# Nanobody variants against a DUF4939 domain-containing protein

The target is a DUF4939 domain-containing protein from Sphaeramia orbicularis.

Target sequence: MNQLSVQIAQSSLTQVQVPAQPAEPVPSVSSARVPDEPNIPPPNKYSGNPETCRNFFTQIQLIIEAQPRRFSNDSAKIAYVASLLEGPPLSYFNALLEQESPVARSYSRLCAELKRVYDHPVRGWASGG

Starting nanobody, numbered sequentially along the chain: QWQLVESGGGLVQAGGSLRLSCTASGRSFGTLQDGWYRQTAGNEREWVAFILFEGQTSYADSVKGRFTISRDNAKNTVYLQMNSLKPEDTAVYYCARLSGLEDEPRYRIYWGQGTPVTVSS

Co-folded model of the target and the binder:
Amino acid sequence: MNQLSVQIAQSSLTQVQVPAQPAEPVPSVSSARVPDEPNIPPPNKYSGNPETCRNFFTQIQLIIEAQPRRFSNDSAKIAYVASLLEGPPLSYFNALLEQESPVARSYSRLCAELKRVYDHPVRGWASGG
Amino acid sequence: QWQLVESGGGLVQAGGSLRLSCTASGRSFGTLQDGWYRQTAGNEREWVAFILFEGQTSYADSVKGRFTISRDNAKNTVYLQMNSLKPEDTAVYYCARLSGLEDEPRYRIYWGQGTPVTVSS
Repeated sequence: MNQLSVQIAQSSLTQVQVPAQPAEPVPSVSSARVPDEPNIPPPNKYSGNPETCRNFFTQIQLIIEAQPRRFSNDSAKIAYVASLLEGPPLSYFNALLEQESPVARSYSRLCAELKRVYDHPVRGWASGG
Repeated sequence: QWQLVESGGGLVQAGGSLRLSCTASGRSFGTLQDGWYRQTAGNEREWVAFILFEGQTSYADSVKGRFTISRDNAKNTVYLQMNSLKPEDTAVYYCARLSGLEDEPRYRIYWGQGTPVTVSS
């Protein structure tokens, strides 16, 4: 019995906590809640810094690959990516939706487009000056 | 060749004001958004403000009420009016444009080289 067990002991041991509640590790394969999949914290939201663009999408892809039941279709993957956008890239994603772009309806195309735009900056600067 | 050129940076006392300008040379097809980012030494670049083609503006919480973004399409220029400046606003400021060009209709983001702003106490 660990520190949680201390709480359990405080409440009539066997019943405490009915920690069965919190510790009901139901490795139930019948549940789409998928307790079998690792819990990976999301990355920080992406606001368009080109230096972190590649890392952001790599982290997203790793989470999606580790949680295939959670991310069983493109709609779920797209919603997840969009929930982690803010500022300018979120506004661009909204523009793609408003234009009914097929890019906004495909996870792989959305990621490729956002990386194309934000990871591959074009310097609007004459060199050398 | 197409480019974005920032100007208007420099040294200013806390409480003062600066206006940054970002002028695009070359012709754009369908600019969707213009914006400003900033970066302090050793930190990630953070967004500051953007303005959409339709004119809607948005600001980071740290600058709301003090900074104003605007656009003059005739001059192909975007402005960042920075008022009530604080030492924490010291950074290199970059403009960014999401736009197509006359010979490249796909949207791309174009960055300036940055203009330094120093706010002394």

Nothing here rests on measurement; all structures and outcomes are computed predictions.

## Leu32 to Val, Ile109 to Leu

The starting nanobody is the first template, the best design so far. Its Leu32 (CDR1) rests against target Tyr92. Its Ile109 (CDR3) touches target Val117 and Tyr118 and makes a backbone-to-backbone hydrogen bond with Val122.

The variant with Val32 and Leu109 shows reduced predicted binding. No reliable pose emerges. Both replacements stay hydrophobic, so side-chain shape may matter at one site or both.

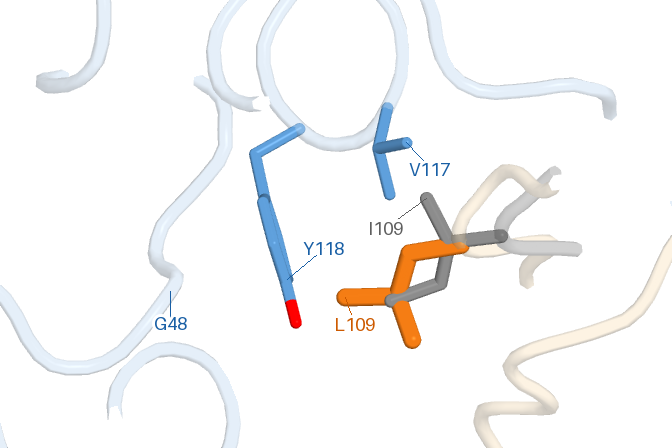
Binder Ile109 to Leu on the template's pose, with the old side chain gray, the new one orange, and target Gly48, Val117 and Tyr118 blue. In every panel, a dashed line is a polar contact in that particular model; the text follows the consensus of the predictions, so the two can differ.

## Tyr107 to Arg, Tyr110 to Gly

In CDR3, the backbone of binder Tyr107 hydrogen-bonds to target Arg116, and binder Tyr110 lies against target Val122. They become Arg and Gly, and a large loss of predicted binding follows.

The binder cannot be placed with confidence. Arg adds positive charge near target Arg116, while Gly removes a ring and may loosen the loop; either could contribute.

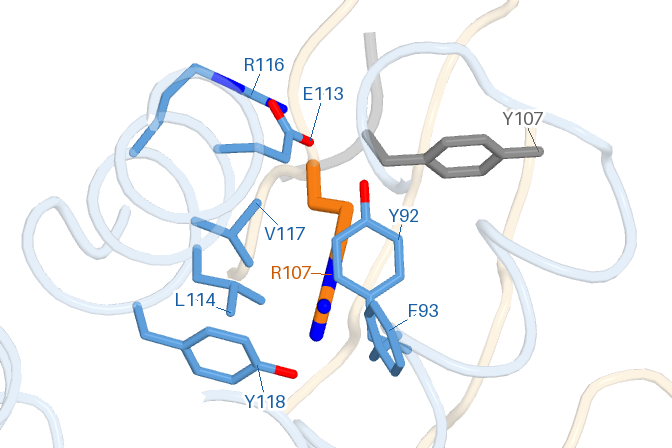
Binder Tyr107 to Arg on the template's pose, near target Tyr92, Glu113, Arg116 and Val117.

## Leu32 to Val, Tyr107 to Phe

Binder Leu32 touches target Tyr92, and binder Tyr107 bonds through its backbone to target Arg116. With Val and Phe in their places, the prediction is impaired binding.

The pose changes: Val32 has no stable partner, and Phe107 meets target Leu62 and Glu65. A shorter side chain or the missing hydroxyl may make the original arrangement less favorable.

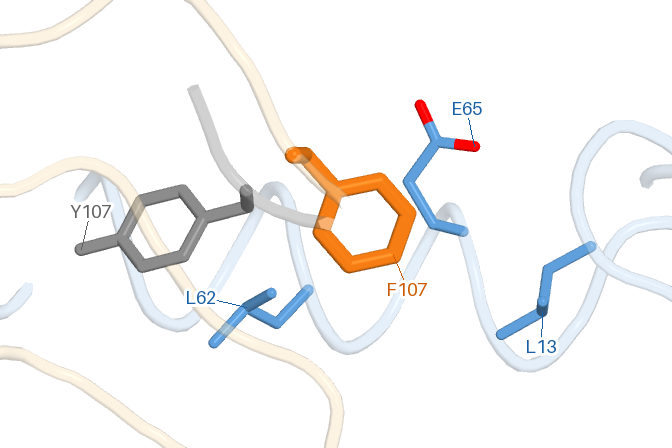
Binder Tyr107 to Phe near target Leu13, Leu62 and Glu65, with the template overlaid on the variant's pose.

## Leu32 to Asn, Arg106 to Trp

Binder Leu32 contacts target Tyr92, while binder Arg106 (CDR3) lies against target Arg116 despite their like charges. The Asn32 and Trp106 variant shows sharply reduced binding in the model.

Its pose is uncertain. Polar Asn may suit the tyrosine ring poorly, or Trp may be too bulky.

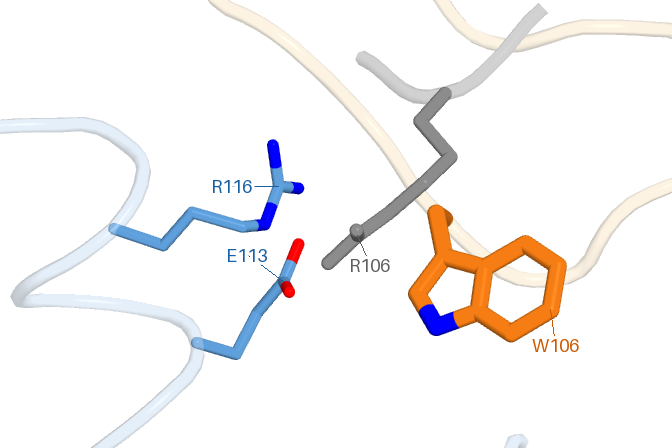
Binder Arg106 to Trp beside target Glu113 and Arg116.

## Gln33 to Gly, Arg106 to His

Binder Gln33 (CDR1) touches target Pro88 and hydrogen-bonds to its backbone; binder Arg106 adjoins target Arg116. They become Gly and His, and predicted binding falls steeply.

No dependable pose results. Gly cannot supply a side-chain hydrogen bond, which may explain part of the loss.

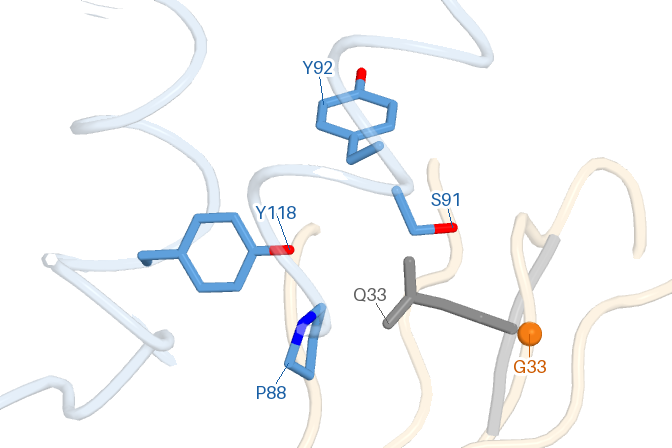
Binder Gln33 to Gly on the template's pose, with target Pro88, Ser91, Tyr92 and Tyr118.

## Leu32 to Thr, Phe50 to Tyr

Binder Leu32 meets target Tyr92, and binder Phe50 (CDR2) covers target Gly87, Pro88 and Ser91. For Thr32 with Tyr50, the expected effect on binding is severe impairment.

The new contacts are unresolved. Each replacement brings a hydroxyl to a packing site, where burying it may be costly.

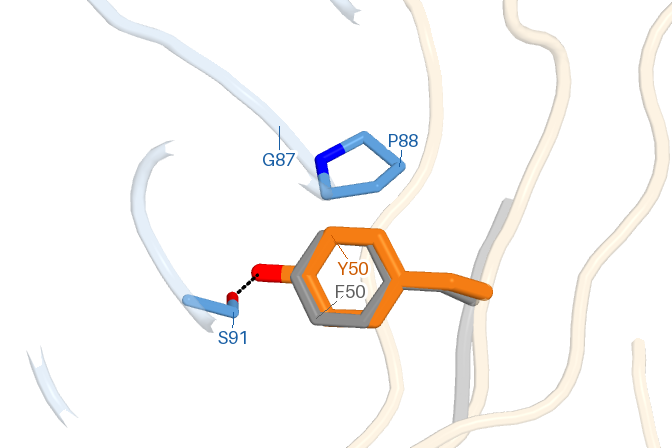
Binder Phe50 to Tyr beside target Gly87, Pro88 and Ser91.

## Gln33 to Ile, Arg106 to Asp

Binder Gln33 bonds to the backbone of target Pro88, and binder Arg106 sits against target Arg116. The Ile33 and Asp106 variant shows roughly unchanged predicted binding, and the template stays.

The binder adopts another pose, with Ile33 on target Leu62. Asp106 has no lasting contact, so the charge reversal yields no modelled salt bridge to target Arg116.

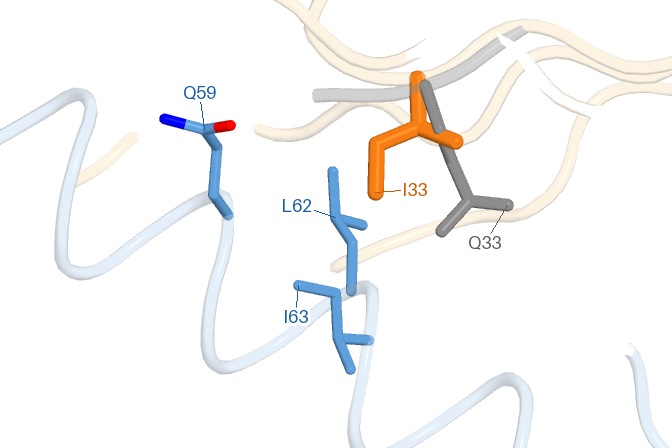
Binder Gln33 to Ile near target Gln59, Leu62 and Ile63, with the template overlaid on the variant's pose.

## Ile109 to Gln

Binder Ile109 lies on target Val117 and Tyr118, its backbone paired with target Val122. It alone becomes Gln, and a large drop in computed binding follows.

The model settles on no clear pose. In this template, the loop may depend on a branched hydrophobic side chain to seat it.

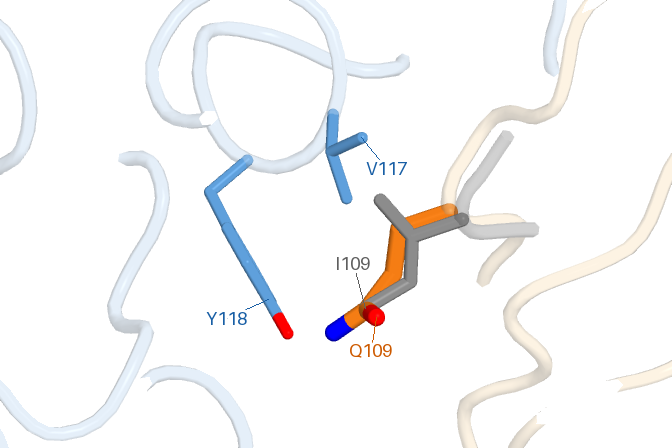
Binder Ile109 to Gln beside target Val117 and Tyr118.

## Gln33 to Gly

This single replacement removes the binder side chain that touches and hydrogen-bonds to target Pro88. The predicted effect is weaker binding.

The binder sits differently, and Gly33 makes no consistent contact. This suggests that Gln33 helps hold the original orientation.

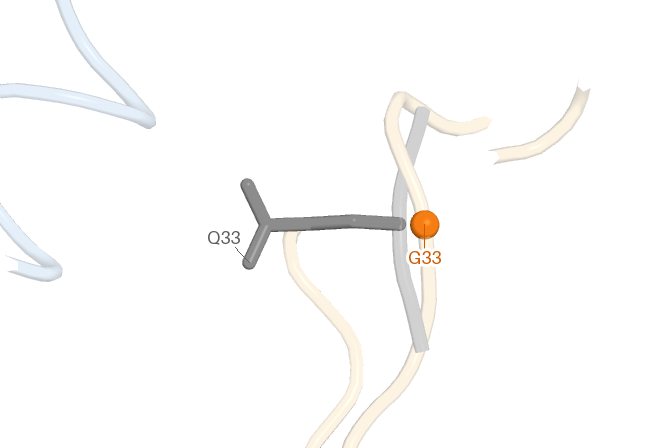
Binder Gln33 to Gly, with the template overlaid on the variant's pose and no target residue near enough to draw.

## Arg106 to Asp, Tyr107 to Trp

Binder Arg106 and Tyr107 both engage target Arg116, by packing and by a backbone hydrogen bond respectively. The Asp106 and Trp107 variant shows greatly reduced predicted binding.

No trustworthy pose is found. The larger ring may crowd the target's helical surface, though its effect cannot be separated from that of Asp.

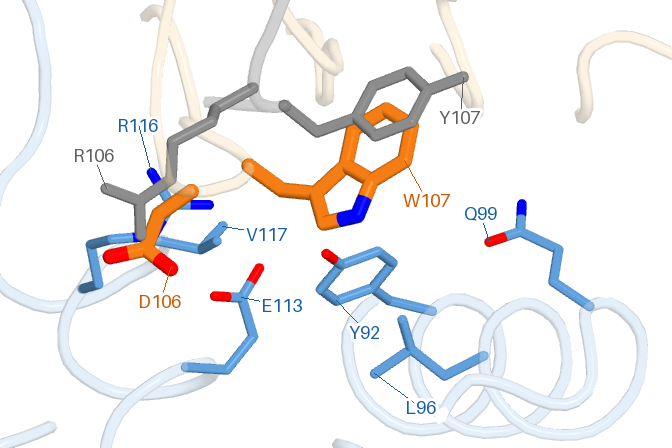
Binder Arg106 to Asp and Tyr107 to Trp on the template's pose, near target Tyr92, Leu96, Glu113 and Arg116.

## Leu98 to Phe

Binder Leu98 (CDR3) leans on target Tyr92. It becomes Phe, and the result is a major loss of modelled binding.

The placement is uncertain. Since Phe is also hydrophobic, the likely problem is fitting its larger, rigid ring.

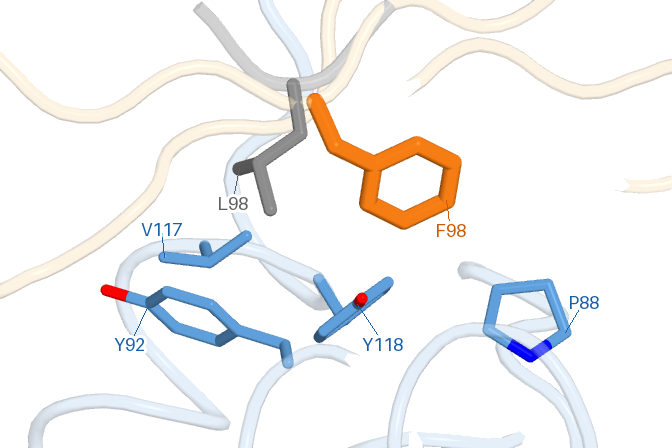
Binder Leu98 to Phe on the template's pose, with target Pro88, Tyr92, Val117 and Tyr118.

## Arg106 to Phe, Ile109 to Tyr

Binder Arg106 touches target Arg116, and binder Ile109 contacts target Val117, Tyr118 and Val122. With Phe and Tyr at these sites, impaired binding is expected.

There is no firm pose to inspect. Added aromatic bulk may outweigh any relief of charge repulsion.

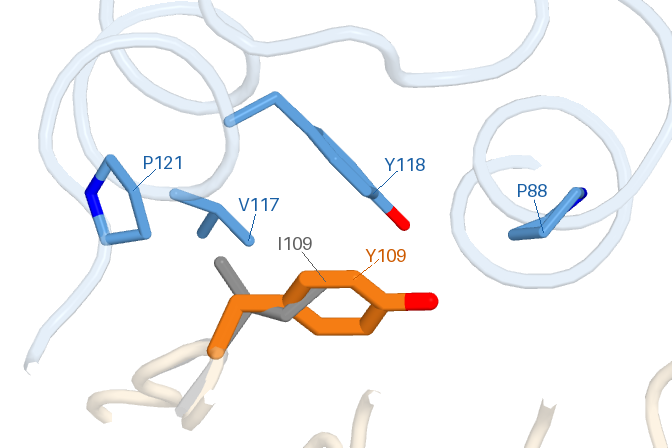
Binder Ile109 to Tyr among target Pro88, Val117, Tyr118 and Pro121.

## Leu98 to Ile, Ile109 to Gln

Binder Leu98 rests on target Tyr92, and binder Ile109 on target Val117 and Tyr118. The Ile98 and Gln109 variant shows much weaker predicted binding.

Its pose is unresolved. Gln109 alone already causes a large loss in this template, so all that can be said of Ile98 is that it offers no rescue.

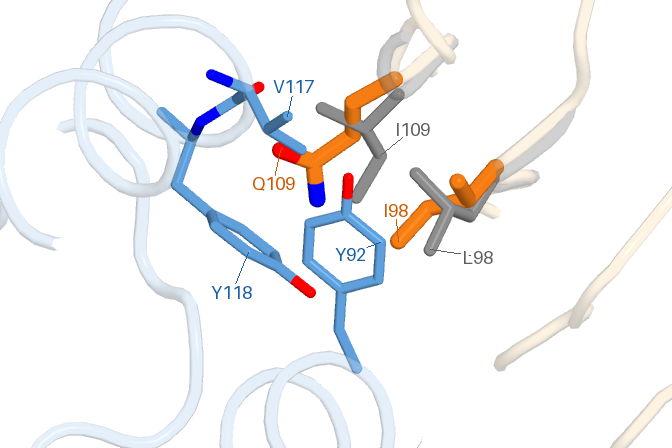
Binder Leu98 to Ile and Ile109 to Gln on the template's pose, with target Tyr92, Val117 and Tyr118.

## Phe50 to Leu

The ring of binder Phe50 spans target Gly87, Pro88 and Ser91. It gives way to Leu, and predicted binding improves. This variant becomes the template.

Leu50 touches only target Pro88, and the backbone of binder Arg45, in the framework, gains a hydrogen bond to target Asn49. A smaller hydrophobic side chain may let this face of the nanobody settle better against the target.

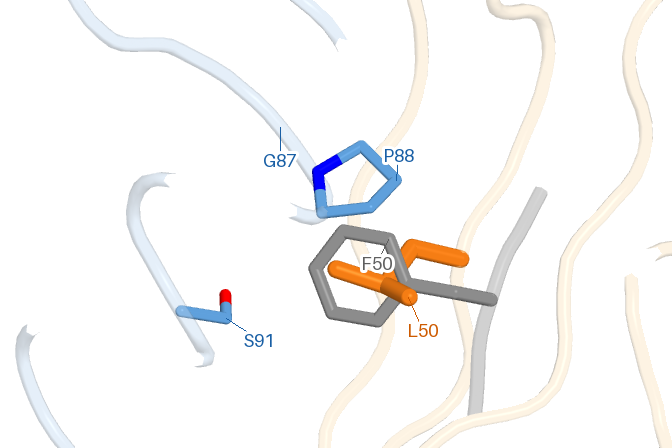
Binder Phe50 to Leu beside target Gly87, Pro88 and Ser91.

## Tyr107 to Pro, Ile109 to Gln

In the Leu50 template, binder Tyr107 bonds through its backbone to target Arg116, and binder Ile109 touches target Val117 and Tyr118. For Pro107 with Gln109, the prediction is improved binding, and both are carried forward.

Pro107 keeps the backbone bond and adds contact with target Tyr92. Gln109 retains both packing partners, while binder Gln33 gains a hydrogen bond to target Tyr118. Proline may stiffen CDR3 in a shape that accommodates Gln. Leu50 also distinguishes this variant from the earlier Gln109 variants, so the reversal cannot be assigned to one replacement.

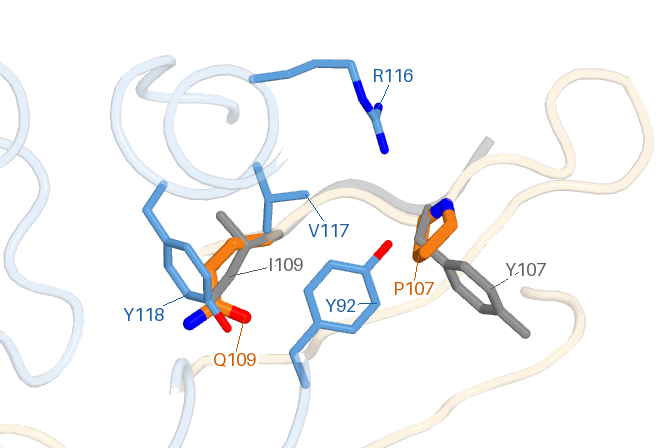
Binder Tyr107 to Pro and Ile109 to Gln with target Tyr92, Arg116, Val117 and Tyr118.

## Phe53 to Lys, Ser99 to Ala

Neither binder Phe53 (CDR2) nor Ser99 (CDR3) has a persistent contact with the target. The Lys53 and Ala99 variant shows improved predicted binding and becomes the template.

The new residues also lack stable partners. Binder Gln3 and Arg45 lose packing against target Trp125 and Asn49 respectively, and the bond from binder Gln33 to target Tyr118 disappears. The contacts do not explain the gain.

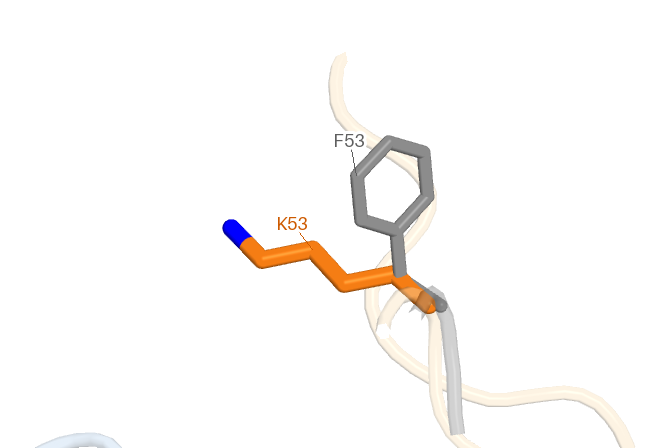
Binder Phe53 to Lys, with no target residue near enough to draw.

## The combined replacements

The best design carries Phe50 to Leu, Phe53 to Lys, Ser99 to Ala, Tyr107 to Pro and Ile109 to Gln. It is predicted to bind far better than the start, with a confidently modelled interface.

Final sequence: QWQLVESGGGLVQAGGSLRLSCTASGRSFGTLQDGWYRQTAGNEREWVALILKEGQTSYADSVKGRFTISRDNAKNTVYLQMNSLKPEDTAVYYCARLAGLEDEPRPRQYWGQGTPVTVSS

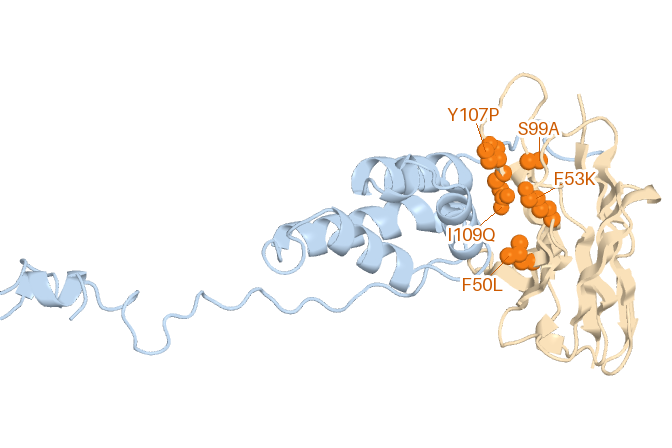
The whole final complex, with the target pale blue, the binder pale orange and the side chains that differ from the start as orange spheres.

## What the predictions favor

Around target Pro88 and Tyr92, the predictions favor medium-sized aliphatic side chains: Leu at binder positions 32, 50 and 98, alongside Gln33 to hydrogen-bond with the target backbone. Single replacements support the choices at 33, 50 and 98, whereas Leu32 is only changed in pairs. Near target Arg116 and Val117, they favor binder Pro107 and Gln109 together, in the presence of Leu50. Lys53 and Ala99 help as a pair without steady contact.

Unchanged binder residues complete the modelled interface. Tyr37 and Trp47 meet target Ser47 and Pro88. Binder Gln39, Glu44, Arg45 and Trp111 line the target from Asn49 to Thr52, and binder Gln1 and Tyr110 reach target Trp125 and Ala126.

In the binder, the predictions argue against Gly33, Phe98, an aromatic ring at 50, and Gln109 alone in the starting sequence. With less certainty, since the evidence comes from pairs, they disfavor smaller or polar residues at 32, aromatics at 106, Arg, Phe or Trp at 107, Leu or Tyr at 109, and Gly at 110. Binder Arg106 remains beside target Arg116: despite the like charges, no variant that replaces it improves predicted binding.